The target was the helix-turn-helix domain-containing protein of the Mos1 transposase type from Caenorhabditis briggsae, possibly represented by a single domain. Its largely helical site combined aromatic and aliphatic side chains with lysines and glutamates.

Target sequence: MQKSHLKWRILLKTDDKAILSVLLYQFLHGKSAYSSFKEFNKVVKDNFISRDDFKFWFNRFSSGKLDEEDDNLSISDMKKMLSDDKHRLKACIFFEYLKEIDKILIPEFCHEEVFVAYKRMSQVVVIRY

Starting design, a 63-residue minibinder: LNISELSPKRRKIIKKLLSEVEELMEKNDDKSVPELLKLLEKLRGVREEVERRVIRERRERRQ

Structure prediction before any mutation:
């Protein structure tokens, strides 16, 4: 049974550091908060992070803030923090991999397990028919 | 892109790359990160090339 990519979607819904790292990653690539909102929620198959939450975080990143209220990080500082922490870097890699999976229909993945898993974990329904 | 509708050769290449990426991701090992990046970029490139060829072939059949 093919279950591996579902666990990484779950990681991106439950691990706050991973989530924040992906949001920062999208910001550093010059994406708007709204574009990032749509892309992220499509990948995780859930709308648990609101558009307003994305706007909040993108505003913080624009102000040089990441972990602390008194942060004053440059863009270069944020890129370094993202690349130097393997946990953060892996979250971004998982996000990019999941985007590739979404562009590829895999026979083992398109079956009942996708539909059932999403109903149980995220309440996002993937149509089988 | 529907992988089941690809030629056997194209499907095999993509499935192999997917398996290799997933194997490294399952290891969840900090030492695997450079190779994982390399494999992900390779997967993306192959997927994009296969997709471009499929679109071109559909367009040519329509003519």

Every structure, and every gain or loss described here, was a computational estimate and not a measurement. In each round a script mutated the template, meaning the best binder so far, which was replaced only when a variant outperformed it.

## Round 1: Arg44

Methionine was put in place of Arg44, which formed salt bridges from the binder's second helix to target Glu96 and Glu100. Predicted affinity decreased sharply, and no reliable bound structure emerged. Methionine is long but uncharged, so the acidic pair probably needed a positive partner.

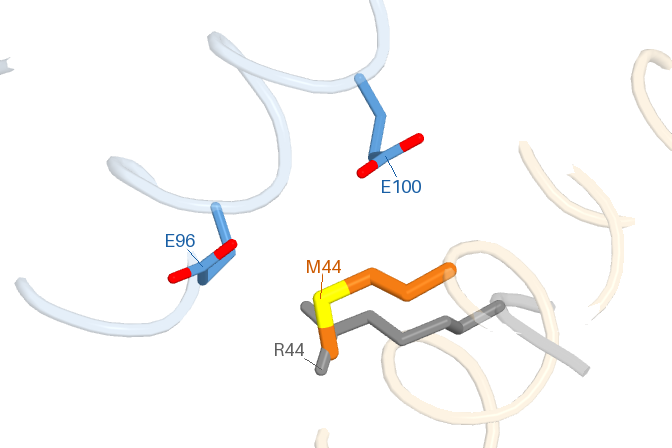
Methionine in place of Arg44 near target Glu96 and Glu100, with the old side chain gray, the new one orange and target residues blue. In every panel, a dashed line is a polar contact in that particular model; only those that persist from model to model count as bonds in the text.

## Round 2: Glu26 and Leu40

This variant had arginine in place of Glu26, which paired with target Lys7 and touched Trp8, and isoleucine in place of Leu40, which lay against target Ile93, Glu96 and Tyr97. It underperformed in silico. Arg26 only grazed Trp8, and Ile40 kept just Tyr97; either the lost salt bridge or the reduced packing could have been responsible.

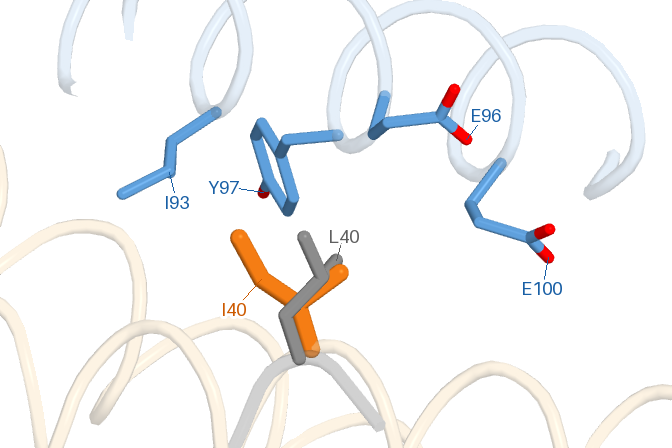
Isoleucine in place of Leu40, with target Ile93, Glu96, Tyr97 and Glu100.

## Round 3: Leu1 and Lys15

Alanine went in place of Leu1, whose backbone hydrogen-bonded to that of target Leu105, and arginine in place of Lys15, which had no lasting contact. The pair was predicted to weaken binding. The binder sat differently, with neither new residue engaging the target steadily, so perhaps its terminal loop had helped position it.

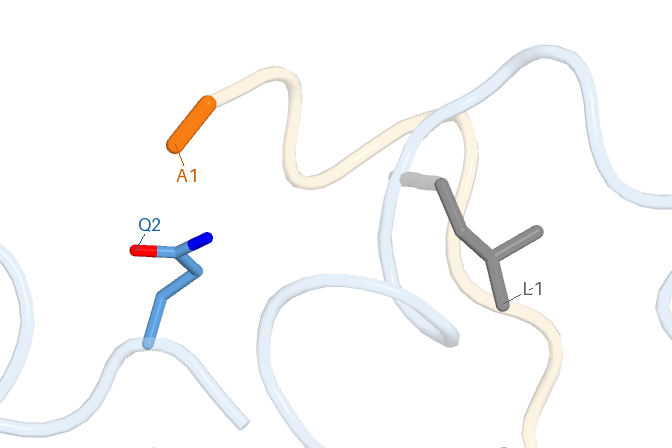
Alanine in place of Leu1 near target Gln2, with the template overlaid on the variant.

## Round 4: Ile3 and Asp29

Binder Ile3 touched target Ile104 and Ile106 and bonded to the Leu105 backbone, while binder Asp29 brushed target Lys90. Valine in place of Ile3, with lysine in place of Asp29, was predicted to be very harmful. No dependable complex resulted; shorter valine may have packed less well, or Lys29 may have repelled Lys90.

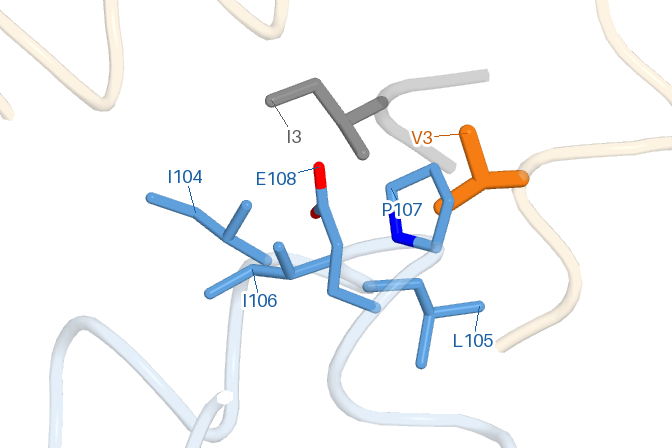
Valine in place of Ile3, overlaid on the template pose beside target Ile104 through Glu108.

## Round 5: Ser32 and Val54

The second helix received tyrosine in place of Ser32 and isoleucine in place of Val54, where neither original residue steadily touched the target. Predicted affinity increased, and this variant became the template. The new residues made no lasting contact either. Binder Leu1 and Asn28 lost backbone hydrogen bonds to target Leu105 and Lys90, respectively, and binder Leu18 left target Tyr97. The contacts did not explain the gain.

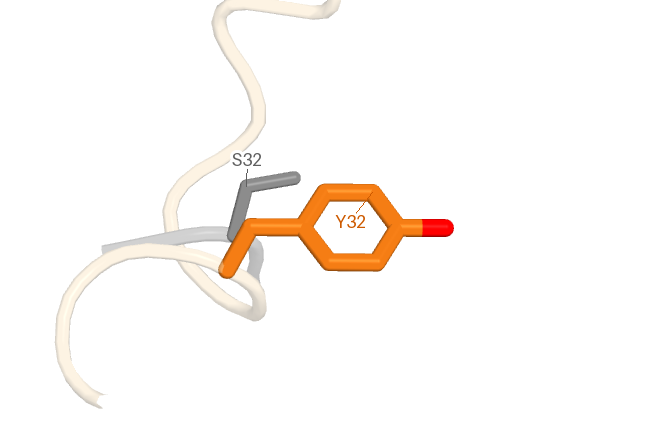
Tyrosine in place of Ser32, with no target residue near enough to show.

## Round 6: Leu37 and Arg47

Glutamine was introduced in place of Leu37, which rested on target Ile93, and glutamate in place of Arg47, which paired with target Glu100 while lying against Lys103. Together they were predicted to diminish binding greatly, leaving no credible pose. Added polarity at Ile93 and repulsion from Glu100 were both plausible causes.

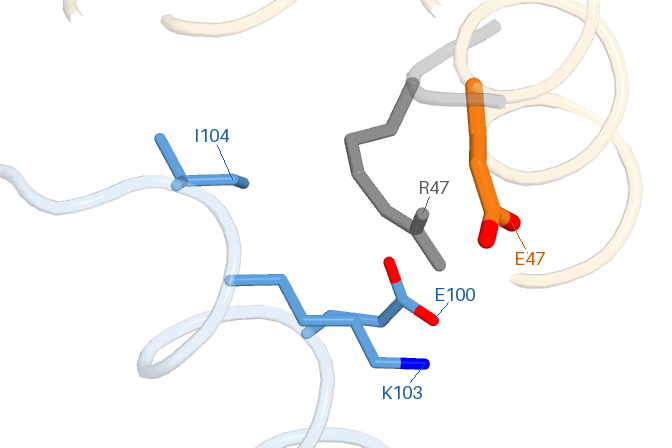
Glutamate in place of Arg47, overlaid on the template pose beside target Glu100, Lys103 and Ile104.

## Round 7: Met25 and Arg47

Met25, in the binder's first helix, nestled among target Trp8, Phe94 and Tyr97. Histidine in its place, with leucine in place of Arg47, the partner of target Glu100, underperformed badly in silico. The binder could not be placed reliably. Polar histidine may have suited the aromatic cluster poorly, and leucine could form no salt bridge.

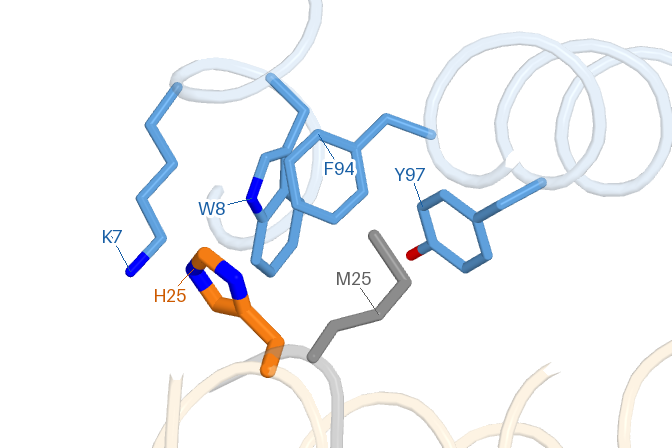
Histidine in place of Met25, overlaid on the template pose among target Lys7, Trp8, Phe94 and Tyr97.

## Round 8: Val21 and Arg47

Alanine stood in place of Val21, which touched target Tyr97, and histidine in place of Arg47, which bridged to target Glu100. Predicted affinity decreased steeply, and the binding mode was unresolved. Alanine presumably covered less of the tyrosine, while short, mostly neutral histidine was an unlikely substitute for arginine.

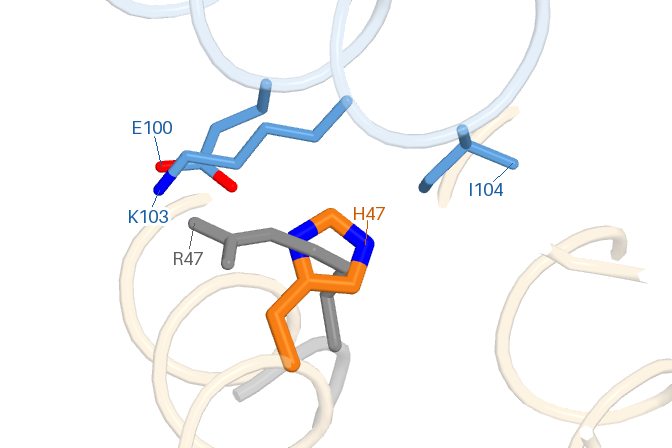
Histidine in place of Arg47, with target Glu100, Lys103 and Ile104.

## Round 9: Leu1 and Arg47

Arginine in place of Leu1, now backbone-bonded to target Lys103, accompanied glutamate in place of Arg47, which lay by target Glu100 and Lys103. The combination was predicted to weaken binding severely. Arg1 held no steady contact, and Glu47 gained a salt bridge to Lys103 but sat near Glu100. The binder shifted, losing hydrophobic contacts with target Tyr97, Ile101 and Ile104. The new ion pair apparently could not offset those losses and the repulsion.

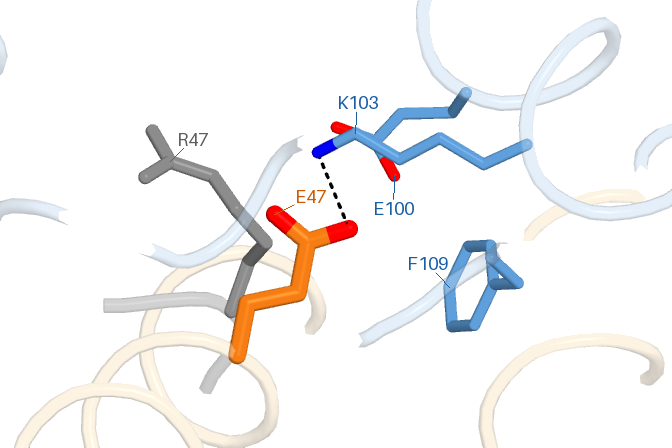
Glutamate in place of Arg47 near target Glu100, Lys103 and Phe109, with the template overlaid on the variant.

## Round 10: Leu1 and Met25

The mutations were phenylalanine in place of Leu1, the backbone partner of target Lys103, and glutamate in place of Met25, within the target's aromatic cluster. They were predicted to be highly harmful, and no convincing complex formed. Burying a carboxylate among the rings was a likely cost, although Phe1 may have contributed.

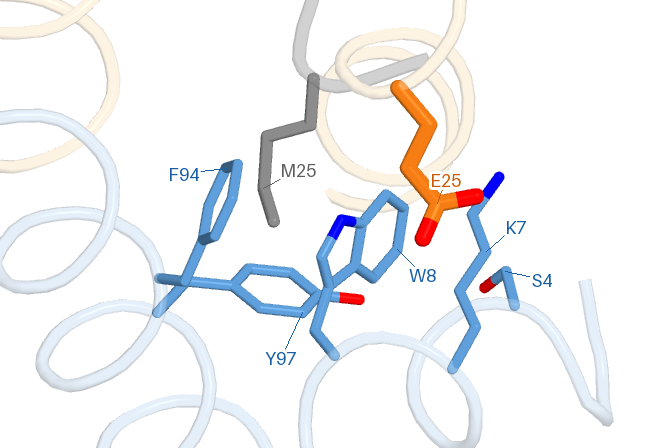
Glutamate in place of Met25, overlaid on the template pose near target Trp8, Phe94 and Tyr97.

## Round 11: Leu18 and Glu35

Glutamate went in place of Leu18, which leaned on target Ile101 and Ile104, and lysine in place of Glu35, which lacked a steady partner. The variant underperformed by a wide margin in silico, with no trustworthy pose. A charge facing the isoleucines was probably unfavorable, though its effect was not isolated.

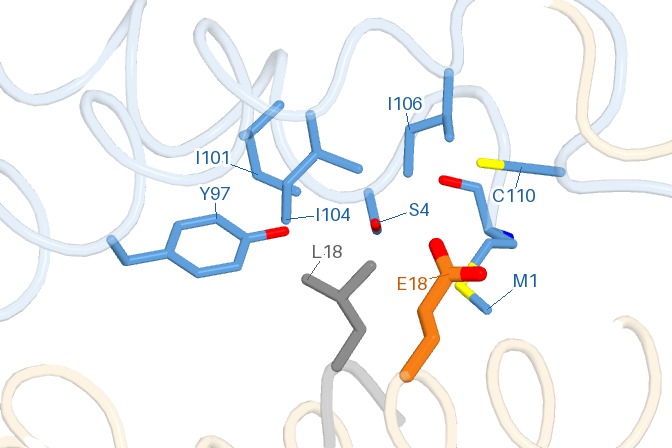
Glutamate in place of Leu18, overlaid on the template pose near target Tyr97, Ile101, Ile104 and Ile106.

## Round 12: Val33

Binder Val33 touched target Lys86, Leu89 and Lys90. Isoleucine in its place was predicted to boost binding and entered the template. Ile33 lay against both lysines but no longer against Leu89. Its extra carbon may have fitted their hydrocarbon stems better.

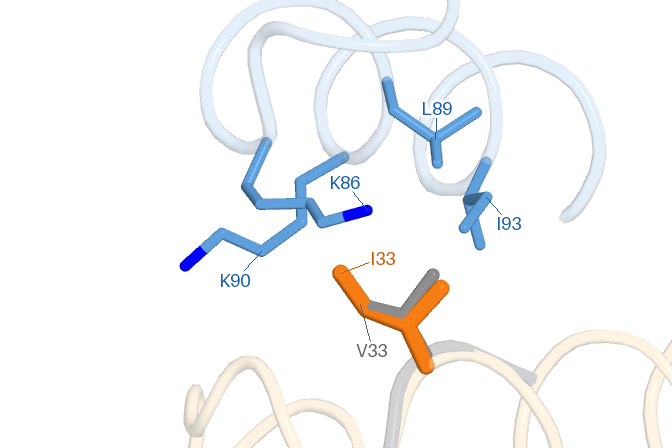
Isoleucine in place of Val33, with target Lys86, Leu89, Lys90 and Ile93.

## Round 13: Leu37 and Leu39

Valine in place of Leu37, which contacted target Ile93, came with alanine in place of Leu39, which had no lasting target contact. The pair was predicted to be helpful, and both mutations were carried forward. Val37 still touched Ile93, Ala39 remained unengaged, and binder Arg44 now lay near the like-charged target Lys99. These contacts offered no clear reason for the gain.

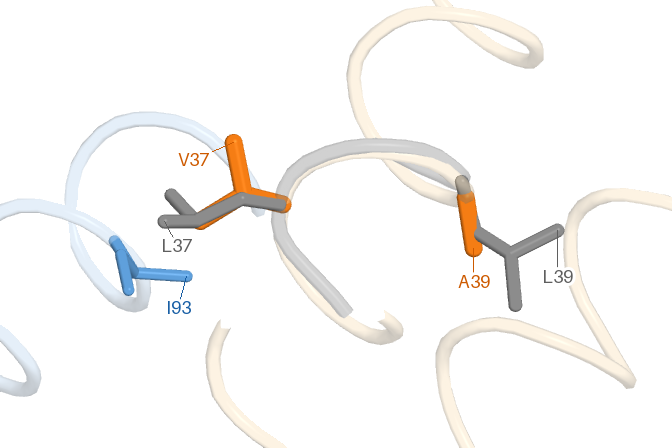
Valine in place of Leu37 and alanine in place of Leu39, with target Ile93 and the earlier template overlaid.

## Round 14: Asp30 and Arg47

Tryptophan was put in place of Asp30, which touched target Lys86 and paired with Lys90, and histidine in place of Arg47, which contacted target Glu100, Lys103 and Ile104. A large decrease in predicted affinity followed, without a well-defined complex. Removing salt bridges at both ends of the site was the probable cause.

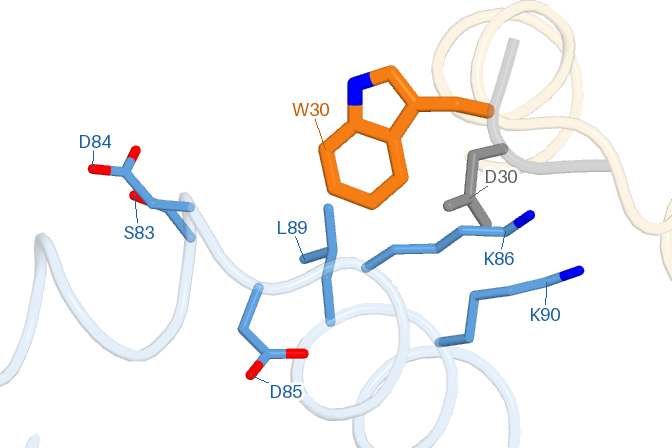
Tryptophan in place of Asp30, with target Asp85, Lys86, Leu89 and Lys90.

## Round 15: Glu26 and Asn28

This variant carried phenylalanine in place of Glu26, the salt-bridge partner of target Lys7, and aspartate in place of Asn28, a loop residue hydrogen-bonded to target Lys90. The changes were predicted to diminish binding substantially. Asp28 formed a salt bridge with Lys90, whereas Phe26 merely skimmed target Ser4. As in round 2, losing the Lys7 pairing may have mattered.

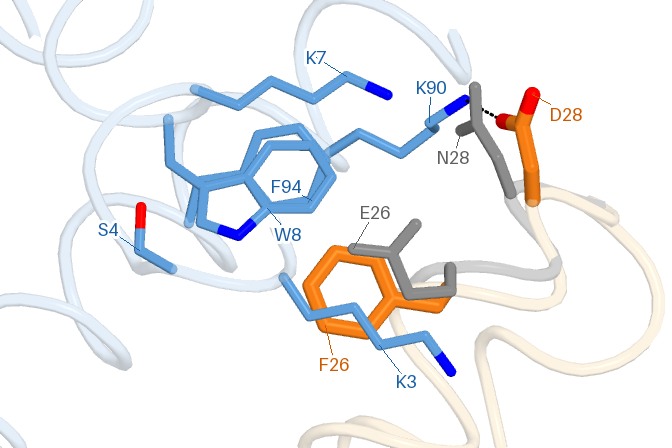
Phenylalanine in place of Glu26 and aspartate in place of Asn28, with target Ser4, Lys7, Trp8 and Lys90.

## Round 16: Leu40

Binder Leu40 rested against target Glu96 and Tyr97. With glutamate in its place, predicted affinity decreased greatly. Glu40 kept both contacts but brought its charge close to target Glu96 and Glu100, suggesting repulsion. The binder shifted, regaining backbone bonds to target Leu105 while its Glu26 and Leu43 lost target Lys7 and Ile104, respectively.

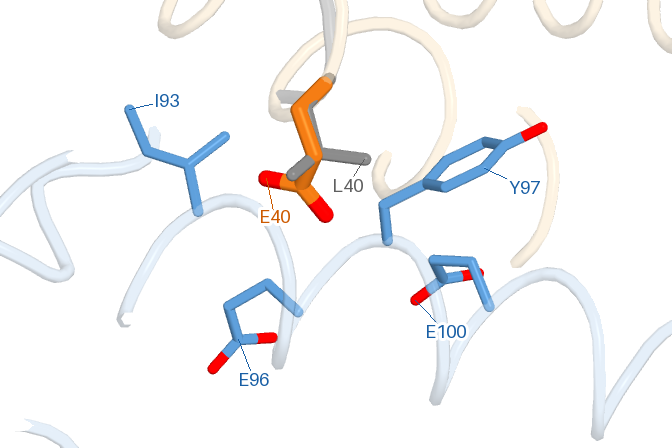
Glutamate in place of Leu40 near target Ile93, Glu96, Tyr97 and Glu100, with the template overlaid on the variant.

## Round 17: Met25 and Ile33

Tryptophan in place of Met25, amid the target's aromatic rings, was combined with threonine in place of Ile33, which lay on target Lys86 and Lys90. The variant underperformed heavily in silico and had no reliable pose. Tryptophan may have been too bulky, threonine too small and polar, or both.

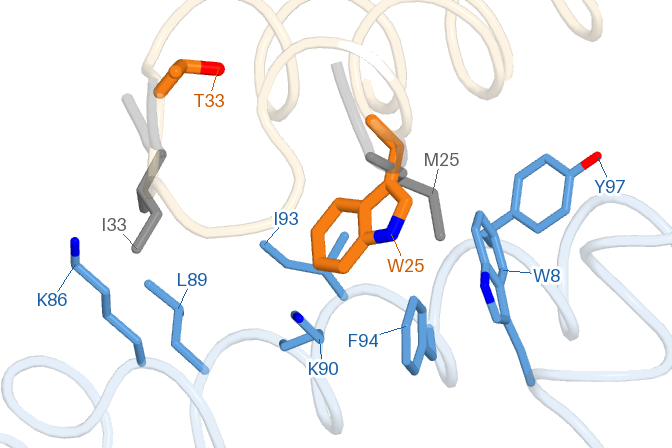
Tryptophan in place of Met25 and threonine in place of Ile33, with target Trp8, Lys86, Lys90, Phe94 and Tyr97.

## Round 18: Ile33

Glutamate alone was tried in place of Ile33, against target Lys86 and Lys90. It was predicted to weaken binding drastically, leaving the bound arrangement uncertain. Despite the nearby positive charges, this position seemed to reward nonpolar contact with the lysine stems.

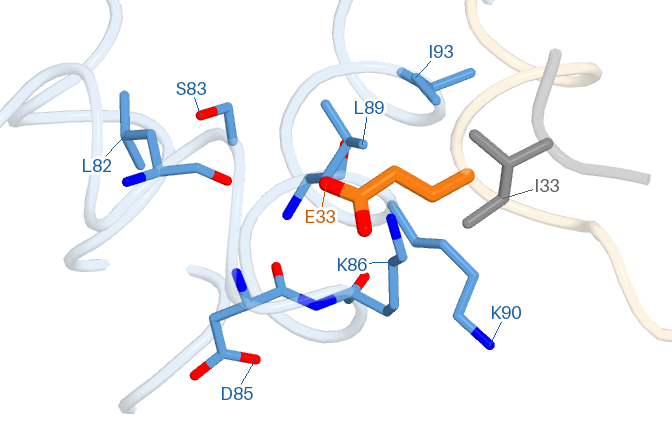
Glutamate in place of Ile33, overlaid on the template pose near target Lys86, Leu89, Lys90 and Ile93.

## What the predictions favored

The best design was the template from round 13, carrying Tyr32, Ile33, Val37, Ala39 and Ile54. It far outperformed the starting design in silico, and its interface was modelled with confidence.

Final sequence: LNISELSPKRRKIIKKLLSEVEELMEKNDDKYIPELVKALEKLRGVREEVERRIIRERRERRQ

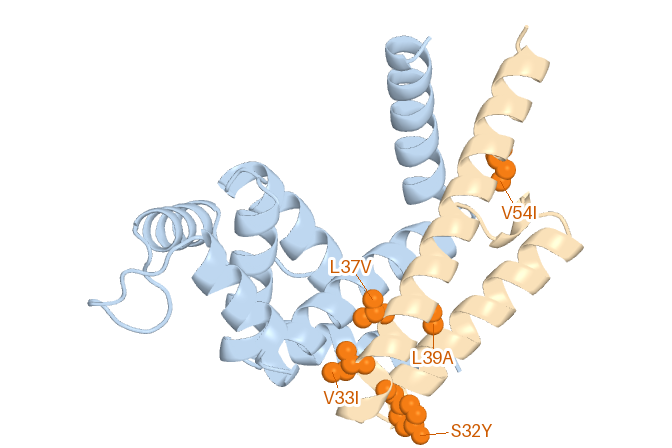
The final complex, with the target pale blue, the binder pale orange and side chains that differ from the start as orange spheres.

The predictions favored a hydrophobic binder face: Met25 among target Trp8, Phe94 and Tyr97, Val21 and Leu40 on Tyr97, Leu36 and Val37 on Ile93, and Ile14, Leu18 and Leu43 toward Ile101 and Ile104. At binder position 33, isoleucine was preferred to valine, and strongly to glutamate.

Around that face they favored complementary charges, with binder Arg44 at target Glu96 and Glu100, Arg47 at Glu100, Glu26 at Lys7 and Asp30 at Lys90. Only positions 33, 40 and 44 were mutated alone, so the other preferences were less certain. The changes to avoid, by these predictions, were removing those salt bridges and putting charge into the hydrophobic face, even beside a target lysine.